Reading the interface between a minibinder and ThyX

The starting design is a helical minibinder of 88 residues that lies against the ThyX domain of flavin-dependent thymidylate synthase from Aquifex aeolicus. Its first helix supplies most of the interface, with the second and third helices also in contact. All structures and binding outcomes here are computed, and none is measured.

Target sequence: AVKERIKEAFPTTYGVIQRRGEIEDEELYSLPYTKDKAYVKEKIETSSGWIGLVDKLELETDMDFYTFVVECPLFVARQWMRHRFGSYNEVSKRYVGKEFLEFYLPKYIRKQAEKNKQASVDEPISESEVFIKKIENLISKSVKLYEEIIEKGGAKELARGVLPQFMKTRFYWTVPRISLDNFITLRTHEGAQKEIREFAEAIKEMVGYRGTDKKNVI

Starting design: SERDVRIILGFARSLREVKMQVPPDVEDAEDYLHRVLRTVRRLAPGLSPETKREMREIAEFYLEAMARHPHGTGEILRVLEELIEVLQ

Predicted complex (target, then binder):
């Protein structure tokens, strides 16, 4: 019954479901349903990646849901995925060649915050340009080593371990409104890391902010 | 209608999230499920019988799943039973 109503309402998404073969009922619920052939409705670039709005259900209820596609550095994704109340569907890039690898290169190295030892101030350190060049070289050498291991018959799953946390990943995030608002509250705070804060501000711009129950860290 | 399908999907997604949070965050799952119940109470009078039946079937699925779950709580089970009743 639900599957047939999904087919009628979302024929493009249903076609994807059919091509995947057997899909568990719960997986069916997590898919990014949209009628729009333009898969991403709205896209905002950040300094470290981009976020696109794929779909939304807005009935002004606690059951409102949003689906985003996110491309961000691995170190940002690790912080993001601490928000457990929501579904993450990774776009598989596990064993790709170097031409599909993308990396975040910061423009400068931010100063450590004095009051919050786990935060930063958005001012460059004096050696910033030197360290950015060193990071760029490290990325380049890491990619070359990755390729060399694979060329010599090394397992791709092990070789990827040499790639730095600046490597970008991509995932779909399907999230209820309350969890989304908690994400915005936590990640737009001045103590949040700049890179993830930029994503939170982009989300706020795309779908607004309805306030939060600050008891949830999700 | 498309609106009804989106309501059904929102409900299914909500109950799926409750189940997924149970071992690590039972209190959060219970709090969220109570919010879902409040929402469904408001929506149910305006829902078609067919939509309510489909939502009820989803709630019955999750009730059965949570009843077998080693970390399923009596509170989660009680609220799922109430959802089924509201969706009669």
């Amino acid at each position: 019954a639900v599957k047939e109503r999904i087919k009628e309402a979302f024929p493009t998404t249903y076609g994807v479901i059919q091509r995947r073969g057997e899909i568990e009922d719960e997986e069916l619920y997590s898919l990014p349903y949209t009628k729009d052939k333009a898969y991403v409705k709205e896209k905002i670039e950040t300094s470290s990646g981009w976020i696109g709005l794929v779909d939304k259900l807005e009935l002004e209820t606690d059951m409102d849901f949003y689906t985003f596609v996110v491309e961000c550095p691995l170190f940002v994704a690790r912080q993001w995925m601490r928000h457990r109340f929501g579904s993450y569907n990774e776009v598989s890039k596990r064993y790709v060649g170097k031409e599909f690898l993308e990396f975040y290169l910061p423009k400068y190295i931010r100063k450590q915050a004095e009051k919050n030892k786990q935060a930063s101030v958005d001012e460059p350190i004096s050696e910033s340009e030197v360290f950015i060049k060193k990071i760029e070289n490290l990325i380049s050498k890491s990619v070359k080593l990755y390729e060399e291991i694979i060329e010599k018959g090394g397992a791709k799953e092990l070789a990827r371990g040499v790639l730095p946390q600046f490597m970008k990943t991509r995932f779909y995030w399907t999230v209820p409104r309350i969890s989304l608002d908690n994400f915005i509250t936590l990640r737009t705070h001045e103590g949040a890391q700049k890179e993830i804060r930029e994503f939170a501000e982009a989300i706020k711009e795309m779908v607004g902010y309805r306030g939060t129950d600050k008891k949830n860290v999700i | 209608s498309e609106r009804d399908v989106r309501i059904i999907l929102g409900f299914a997604r909500s109950l799926r999230e409750v189940k997924m949070q149970v071992p690590p965050d039972v209190e959060d799952a219970e709090d969220y499920l109570h919010r879902v119940l409040r929402t469904v109470r408001r929506l149910a009078p305006g829902l078609s019988p067919e939509t309510k039946r489909e939502m009820r079937e989803i709630a019955e699925f999750y009730l059965e799943a949570m009843a077998r779950h080693p970390h399923g709580t009596g509170e989660i089970l009680r609220v799922l039973e109430e959802l089924i009743e509201v969706l009669q």

Binder helix 1 runs from target R5 and F10, past L57 and F65, to the stretch from R84 to S87. Helix 2 covers target D62, M63, F85 and I178, while helix 3 reaches target R5, E26 and Y29. Every mutation is in the binder, and each mutant is built on and compared with the working design, the best so far.

Problem: What is the expected effect of I to Y at position 8?

Solution: It is expected to diminish binding greatly. Binder I8, in helix 1, only grazes target V2 and R5, and with tyrosine the model finds no reliable placement for the binder. The larger ring may not fit there. The starting design stays.

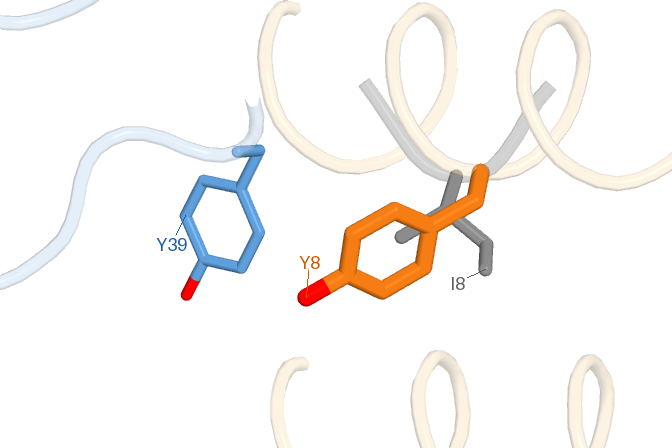
I to Y at position 8 with target Y39, the old binder overlaid on the new pose, showing the old side chain in gray, the new in orange and the target in blue. The close-ups each come from a single predicted structure, whose polar contacts are dashed; a bond that most other predictions lack is treated as absent in the text.

Problem: Does T to W at position 51 help or harm binding?

Solution: It harms predicted binding severely and is dropped. Binder T51, in helix 3, hydrogen bonds to target R5, whereas the mutant has no dependable pose. The bulk of tryptophan at a small polar site is a plausible cause.

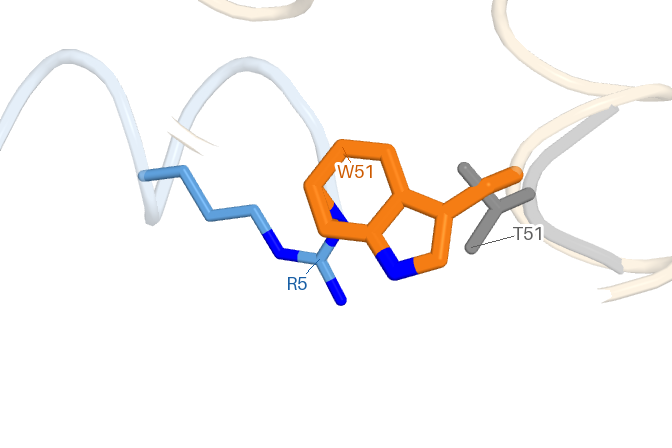
T to W at position 51 with target R5, the old binder overlaid on the new pose.

Problem: True or false: R to K at position 35 would outperform the working design.

Solution: False, the two are predicted to tie, so arginine stays. Both side chains lie against target D62 and I178 from helix 2, but lysine moves the salt bridge from target D62 to D213. Either long, positive side chain seems to suit these acidic neighbours.

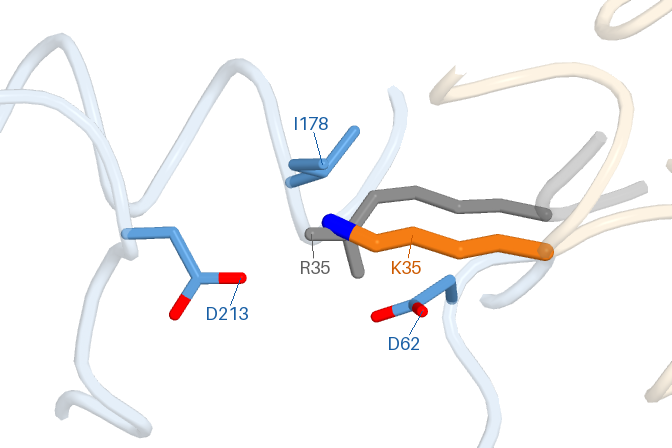
R to K at position 35 with target D62, I178 and D213.

Problem: Does V to M at position 36 make a weaker binder?

Solution: Not weaker, just equivalent in the prediction. Valine and methionine both rest on target M63 from helix 2, suggesting that the shorter hydrophobic side chain already does the job. Valine remains.

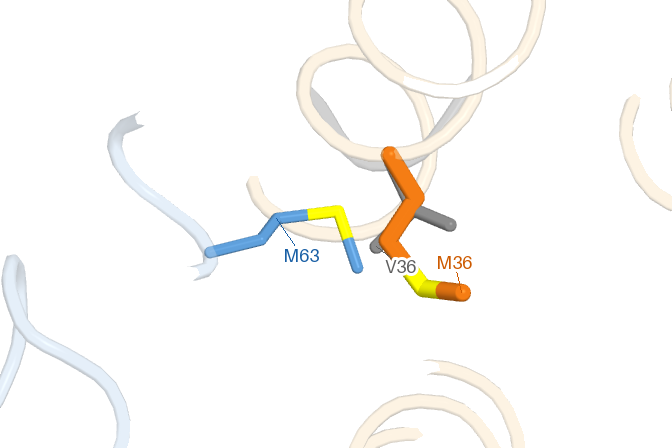
V to M at position 36 with target M63.

Problem: What should we expect from Q to W at position 21?

Solution: Essentially no effect on binding is expected, and glutamine stays. Like binder Q21 in helix 1, tryptophan lies against target R84 and F85 and hydrogen bonds to the R84 backbone. The big ring appears merely to reproduce existing contacts.

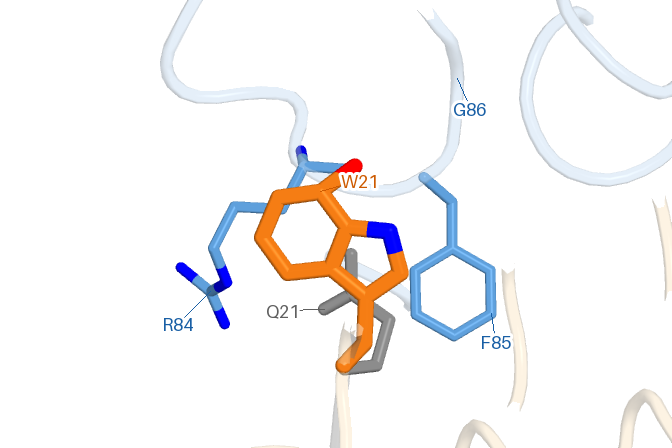
Q to W at position 21 with target R84, F85 and G86.

Problem: Do F to D at position 11 and E to Q at position 50 together help or harm?

Solution: They do great harm to predicted binding, and neither is kept. Binder F11 sits against target M63, while binder E50 just brushes target R5. The mutant cannot be placed with confidence. Putting a charge into a hydrophobic contact is the likelier culprit, though the pair does not isolate it.

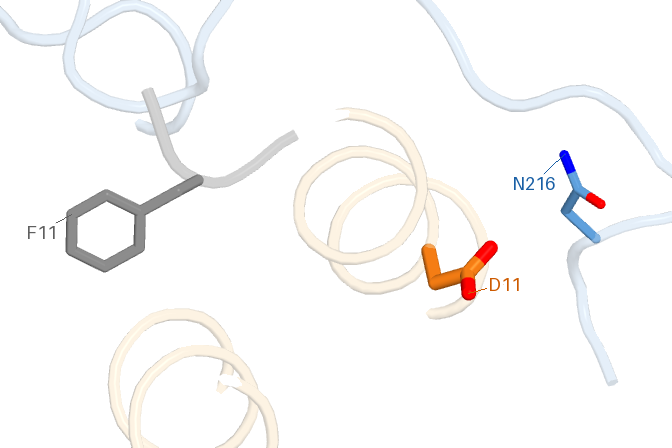
F to D at position 11 with target N216, the old binder overlaid on the new pose.

Problem: True or false: A to D at position 29 with R to L at position 42 would beat the working design.

Solution: False, it is predicted to underperform and is set aside. In helix 2, binder A29 skims target F85, and aspartate instead forms a salt bridge with target R84. Leucine gives up the faint contact of binder R42 with target E60 and T61, and binder V36 loses target M63. A new salt bridge evidently guarantees nothing, but neither mutation can be blamed alone.

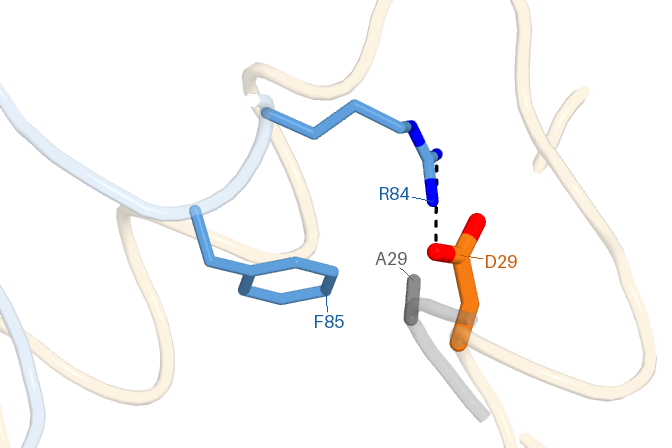
A to D at position 29 with target R84 and F85.

Problem: Is the binder weaker with I to V at position 8 and V to H at position 36?

Solution: Yes, it is predicted to be weaker, so both are discarded. Binder V8 grazes target V2 and R5 as isoleucine does. Binder H36, however, hardly reaches target M63, and binder F11 loses that residue too. Polar histidine may suit this patch less than valine or methionine, although the mutation at position 8 could contribute.

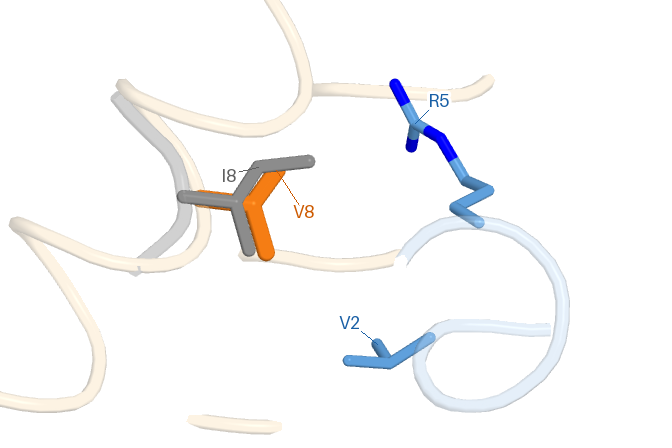
I to V at position 8 with target V2 and R5.

Problem: How is Y to F at position 32 expected to affect binding?

Solution: It is expected to diminish binding sharply, and the working design stands. Binder Y32, in helix 2, lies against target F85, P176 and I178 and hydrogen bonds to the backbone of target D62. With phenylalanine, no trustworthy pose emerges. The missing hydroxyl may matter in this particular sequence and pose.

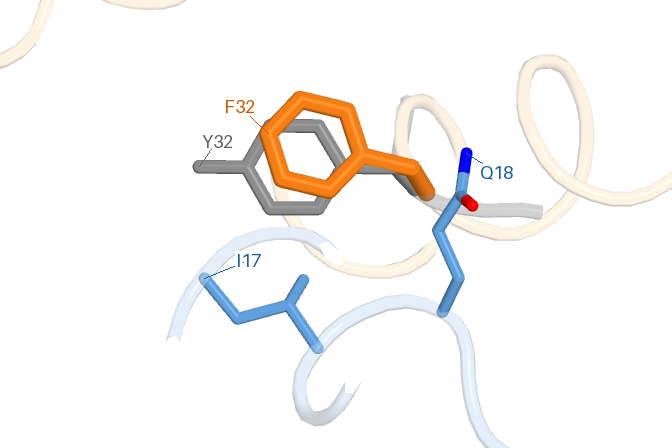
Y to F at position 32 with target I17 and Q18, the old binder overlaid on the new pose.

Problem: Do S to Y at position 1 and E to W at position 50 help or harm?

Solution: Neither, really, by the prediction, and they are not kept. Both original residues only brush target R5. Binder Y1 remains peripheral, near target R5 and E8, while binder W50 settles onto R5. Binder D4 and V5 lose that same arginine, so gains and losses may cancel.

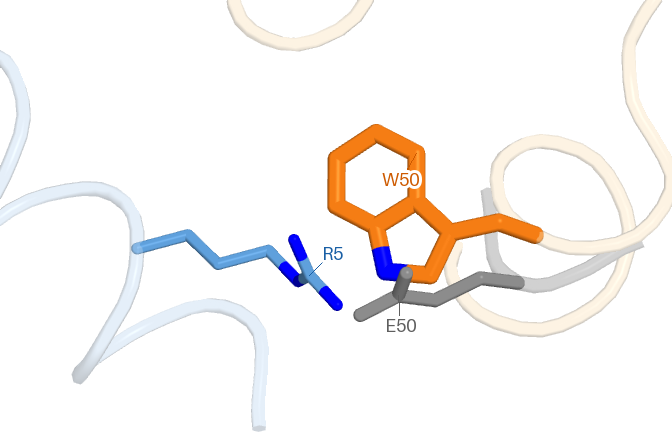
E to W at position 50 with target R5.

Problem: True or false: R to S at position 42 would outperform the working design.

Solution: False, the computed result is a tie, and arginine remains. Binder R42 only skims target T61 and E60, and serine makes no lasting contact. This position appears to contribute little.

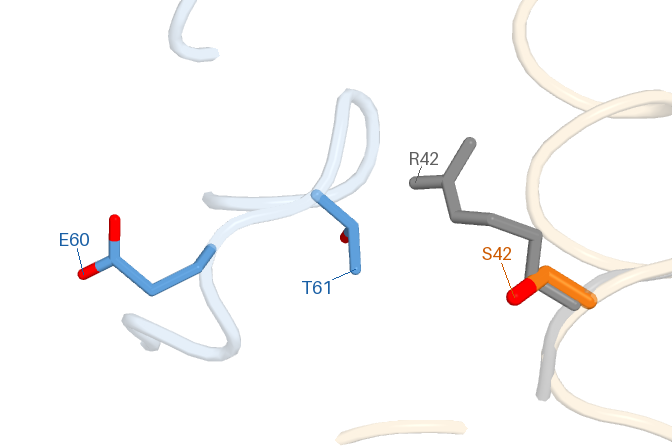
R to S at position 42 with target E60 and T61.

Problem: Does L to Y at position 9 weaken the binder?

Solution: No, it is in fact predicted to bind more strongly. Binder L9, in helix 1, rests on target Y33. Tyrosine instead lies against target F10, T13 and L57 and hydrogen bonds to T13. A ring with a polar tip plausibly suits this hydrophobic patch with its nearby hydroxyl. The pose also shifts, bringing binder R6 onto target L59 and breaking the salt bridges of binder E2 and D4. This mutant becomes the working design.

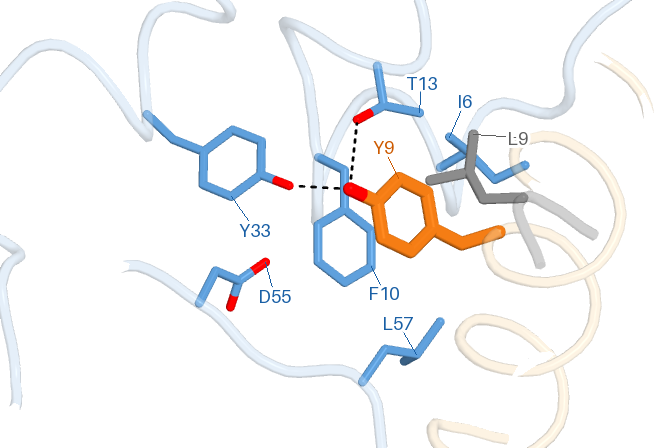
L to Y at position 9 with target F10, T13, Y33 and L57.

Problem: What is the expected effect of E to M at position 17 with Q to N at position 21?

Solution: No real effect is expected, so the pair is not adopted. Binder E17, in helix 1, contacts target F85 and G86 and hydrogen bonds to S87 and the G86 backbone. Methionine trades those bonds for added packing against target F65, T174 and P176. Binder N21 keeps target F85 but loses glutamine's bond to the R84 backbone. The exchanges may offset one another.

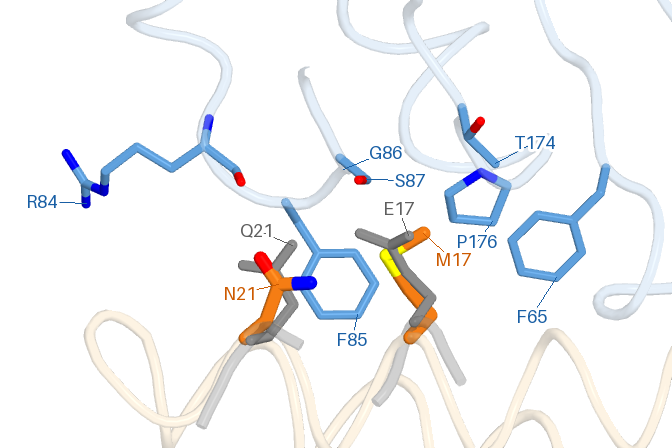
E to M at position 17 and Q to N at position 21 with target F65, R84, F85, G86 and S87.

Problem: Does M to E at position 20 help or harm?

Solution: Neither, in the model, and the working design is unchanged. Binder M20, in helix 1, has no stable target partner. Glutamate gains a salt bridge to target R20 and a hydrogen bond to target S87. But the pose shifts and binder I8 leaves target I6, among other losses that may balance the gain.

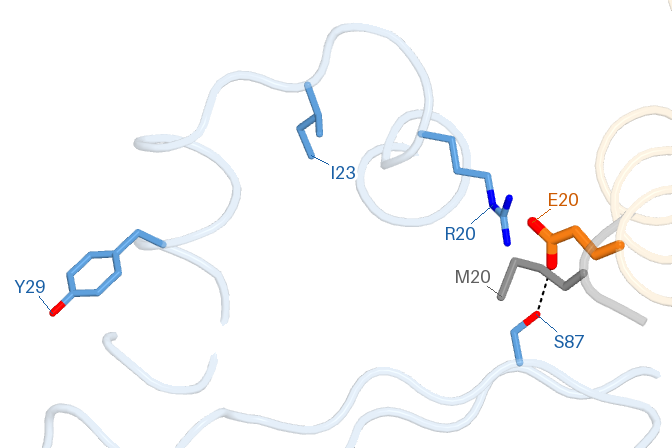
M to E at position 20 with target R20, I23, Y29 and S87.

Problem: True or false: E to M at position 17 alone would outperform the working design.

Solution: True, it is predicted to do so slightly. Methionine gives up glutamate's hydrogen bonds to target G86 and S87, still lies against F85 and G86, and adds target F65 as the pose shifts. A flexible nonpolar side chain probably suits these phenylalanines better than a charge does. Binder M17 joins Y9 in the working design.

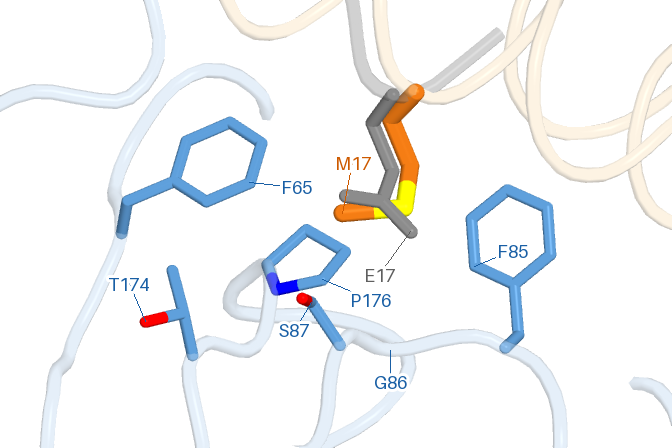
E to M at position 17 with target F65, F85, G86 and S87.

Problem: Do M to E at position 20 and Y to F at position 32 together make a weaker binder?

Solution: Not weaker, but slightly stronger in the prediction, and both are carried forward. Binder E20 hydrogen bonds to target S87, where methionine has no steady partner. Binder F32 lacks tyrosine's bond to the target D62 backbone, but keeps target F85, P176 and I178 and adds F65 and I218. Neither mutation is tested alone on this working design, so the credit belongs to the pair. Since F32 fares so poorly in the starting design, its value appears to depend on the surrounding sequence and pose.

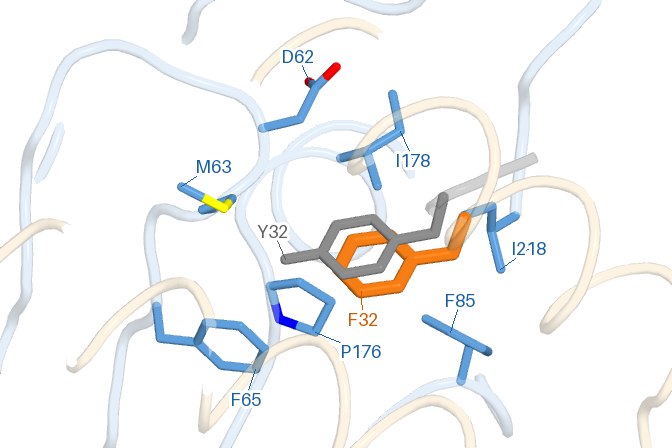
Y to F at position 32 with target D62, F65, F85, P176, I178 and I218.

Problem: What should Q to N at position 21 do to binding?

Solution: It is expected to have no appreciable effect, and glutamine stays. The shorter asparagine retains contact with target F85 and the hydrogen bond to the G86 backbone, while losing the bond to the R84 backbone. That bond seems dispensable here.

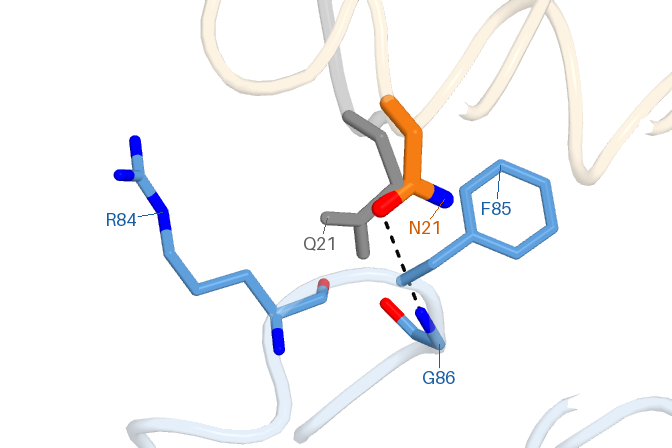
Q to N at position 21 with target R84, F85 and G86.

The best design overall carries L to Y at position 9, E to M at position 17, M to E at position 20 and Y to F at position 32. It is predicted to bind far better than the starting design, and its interface is modelled with confidence.

Final design: SERDVRIIYGFARSLRMVKEQVPPDVEDAEDFLHRVLRTVRRLAPGLSPETKREMREIAEFYLEAMARHPHGTGEILRVLEELIEVLQ

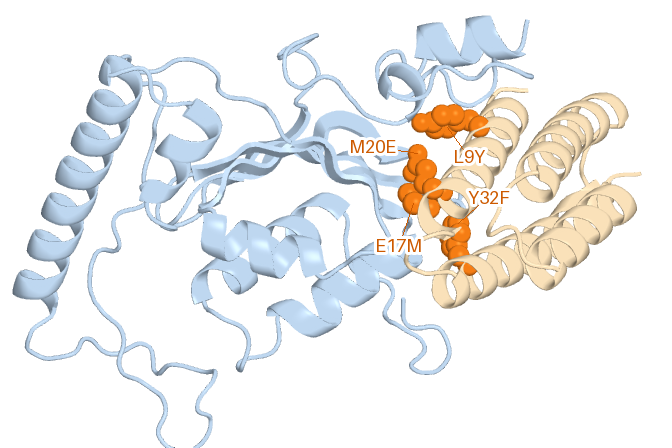
The whole final complex, with the target in pale blue, the binder in pale orange and the side chains that differ from the start as orange spheres.

What does this target want from a binder? On helix 1, the predictions most clearly favor tyrosine at position 9, which ends up against target I6, T13, V16, I17 and L57. They lean toward methionine at position 17, beside target F65 and F85. With those in place, they slightly favor pairing glutamate at position 20, bonded to target S87, with phenylalanine at position 32, among target F65, F85, P176, I178 and I218.

They also favor keeping hydrophobic side chains at binder positions 11 and 36 against target M63. Position 35 accepts arginine or lysine near target D62, and position 21 accepts glutamine, asparagine or tryptophan against target F85, while the mutations tried at positions 1, 42 and 50 bring no predicted gain. The predictions argue against large rings at positions 8 and 51, and against removing the hydroxyl at position 32 from the otherwise unchanged starting design. Less certainly, because each comes with a second mutation, they disfavor aspartate at position 11 or 29 and histidine at position 36.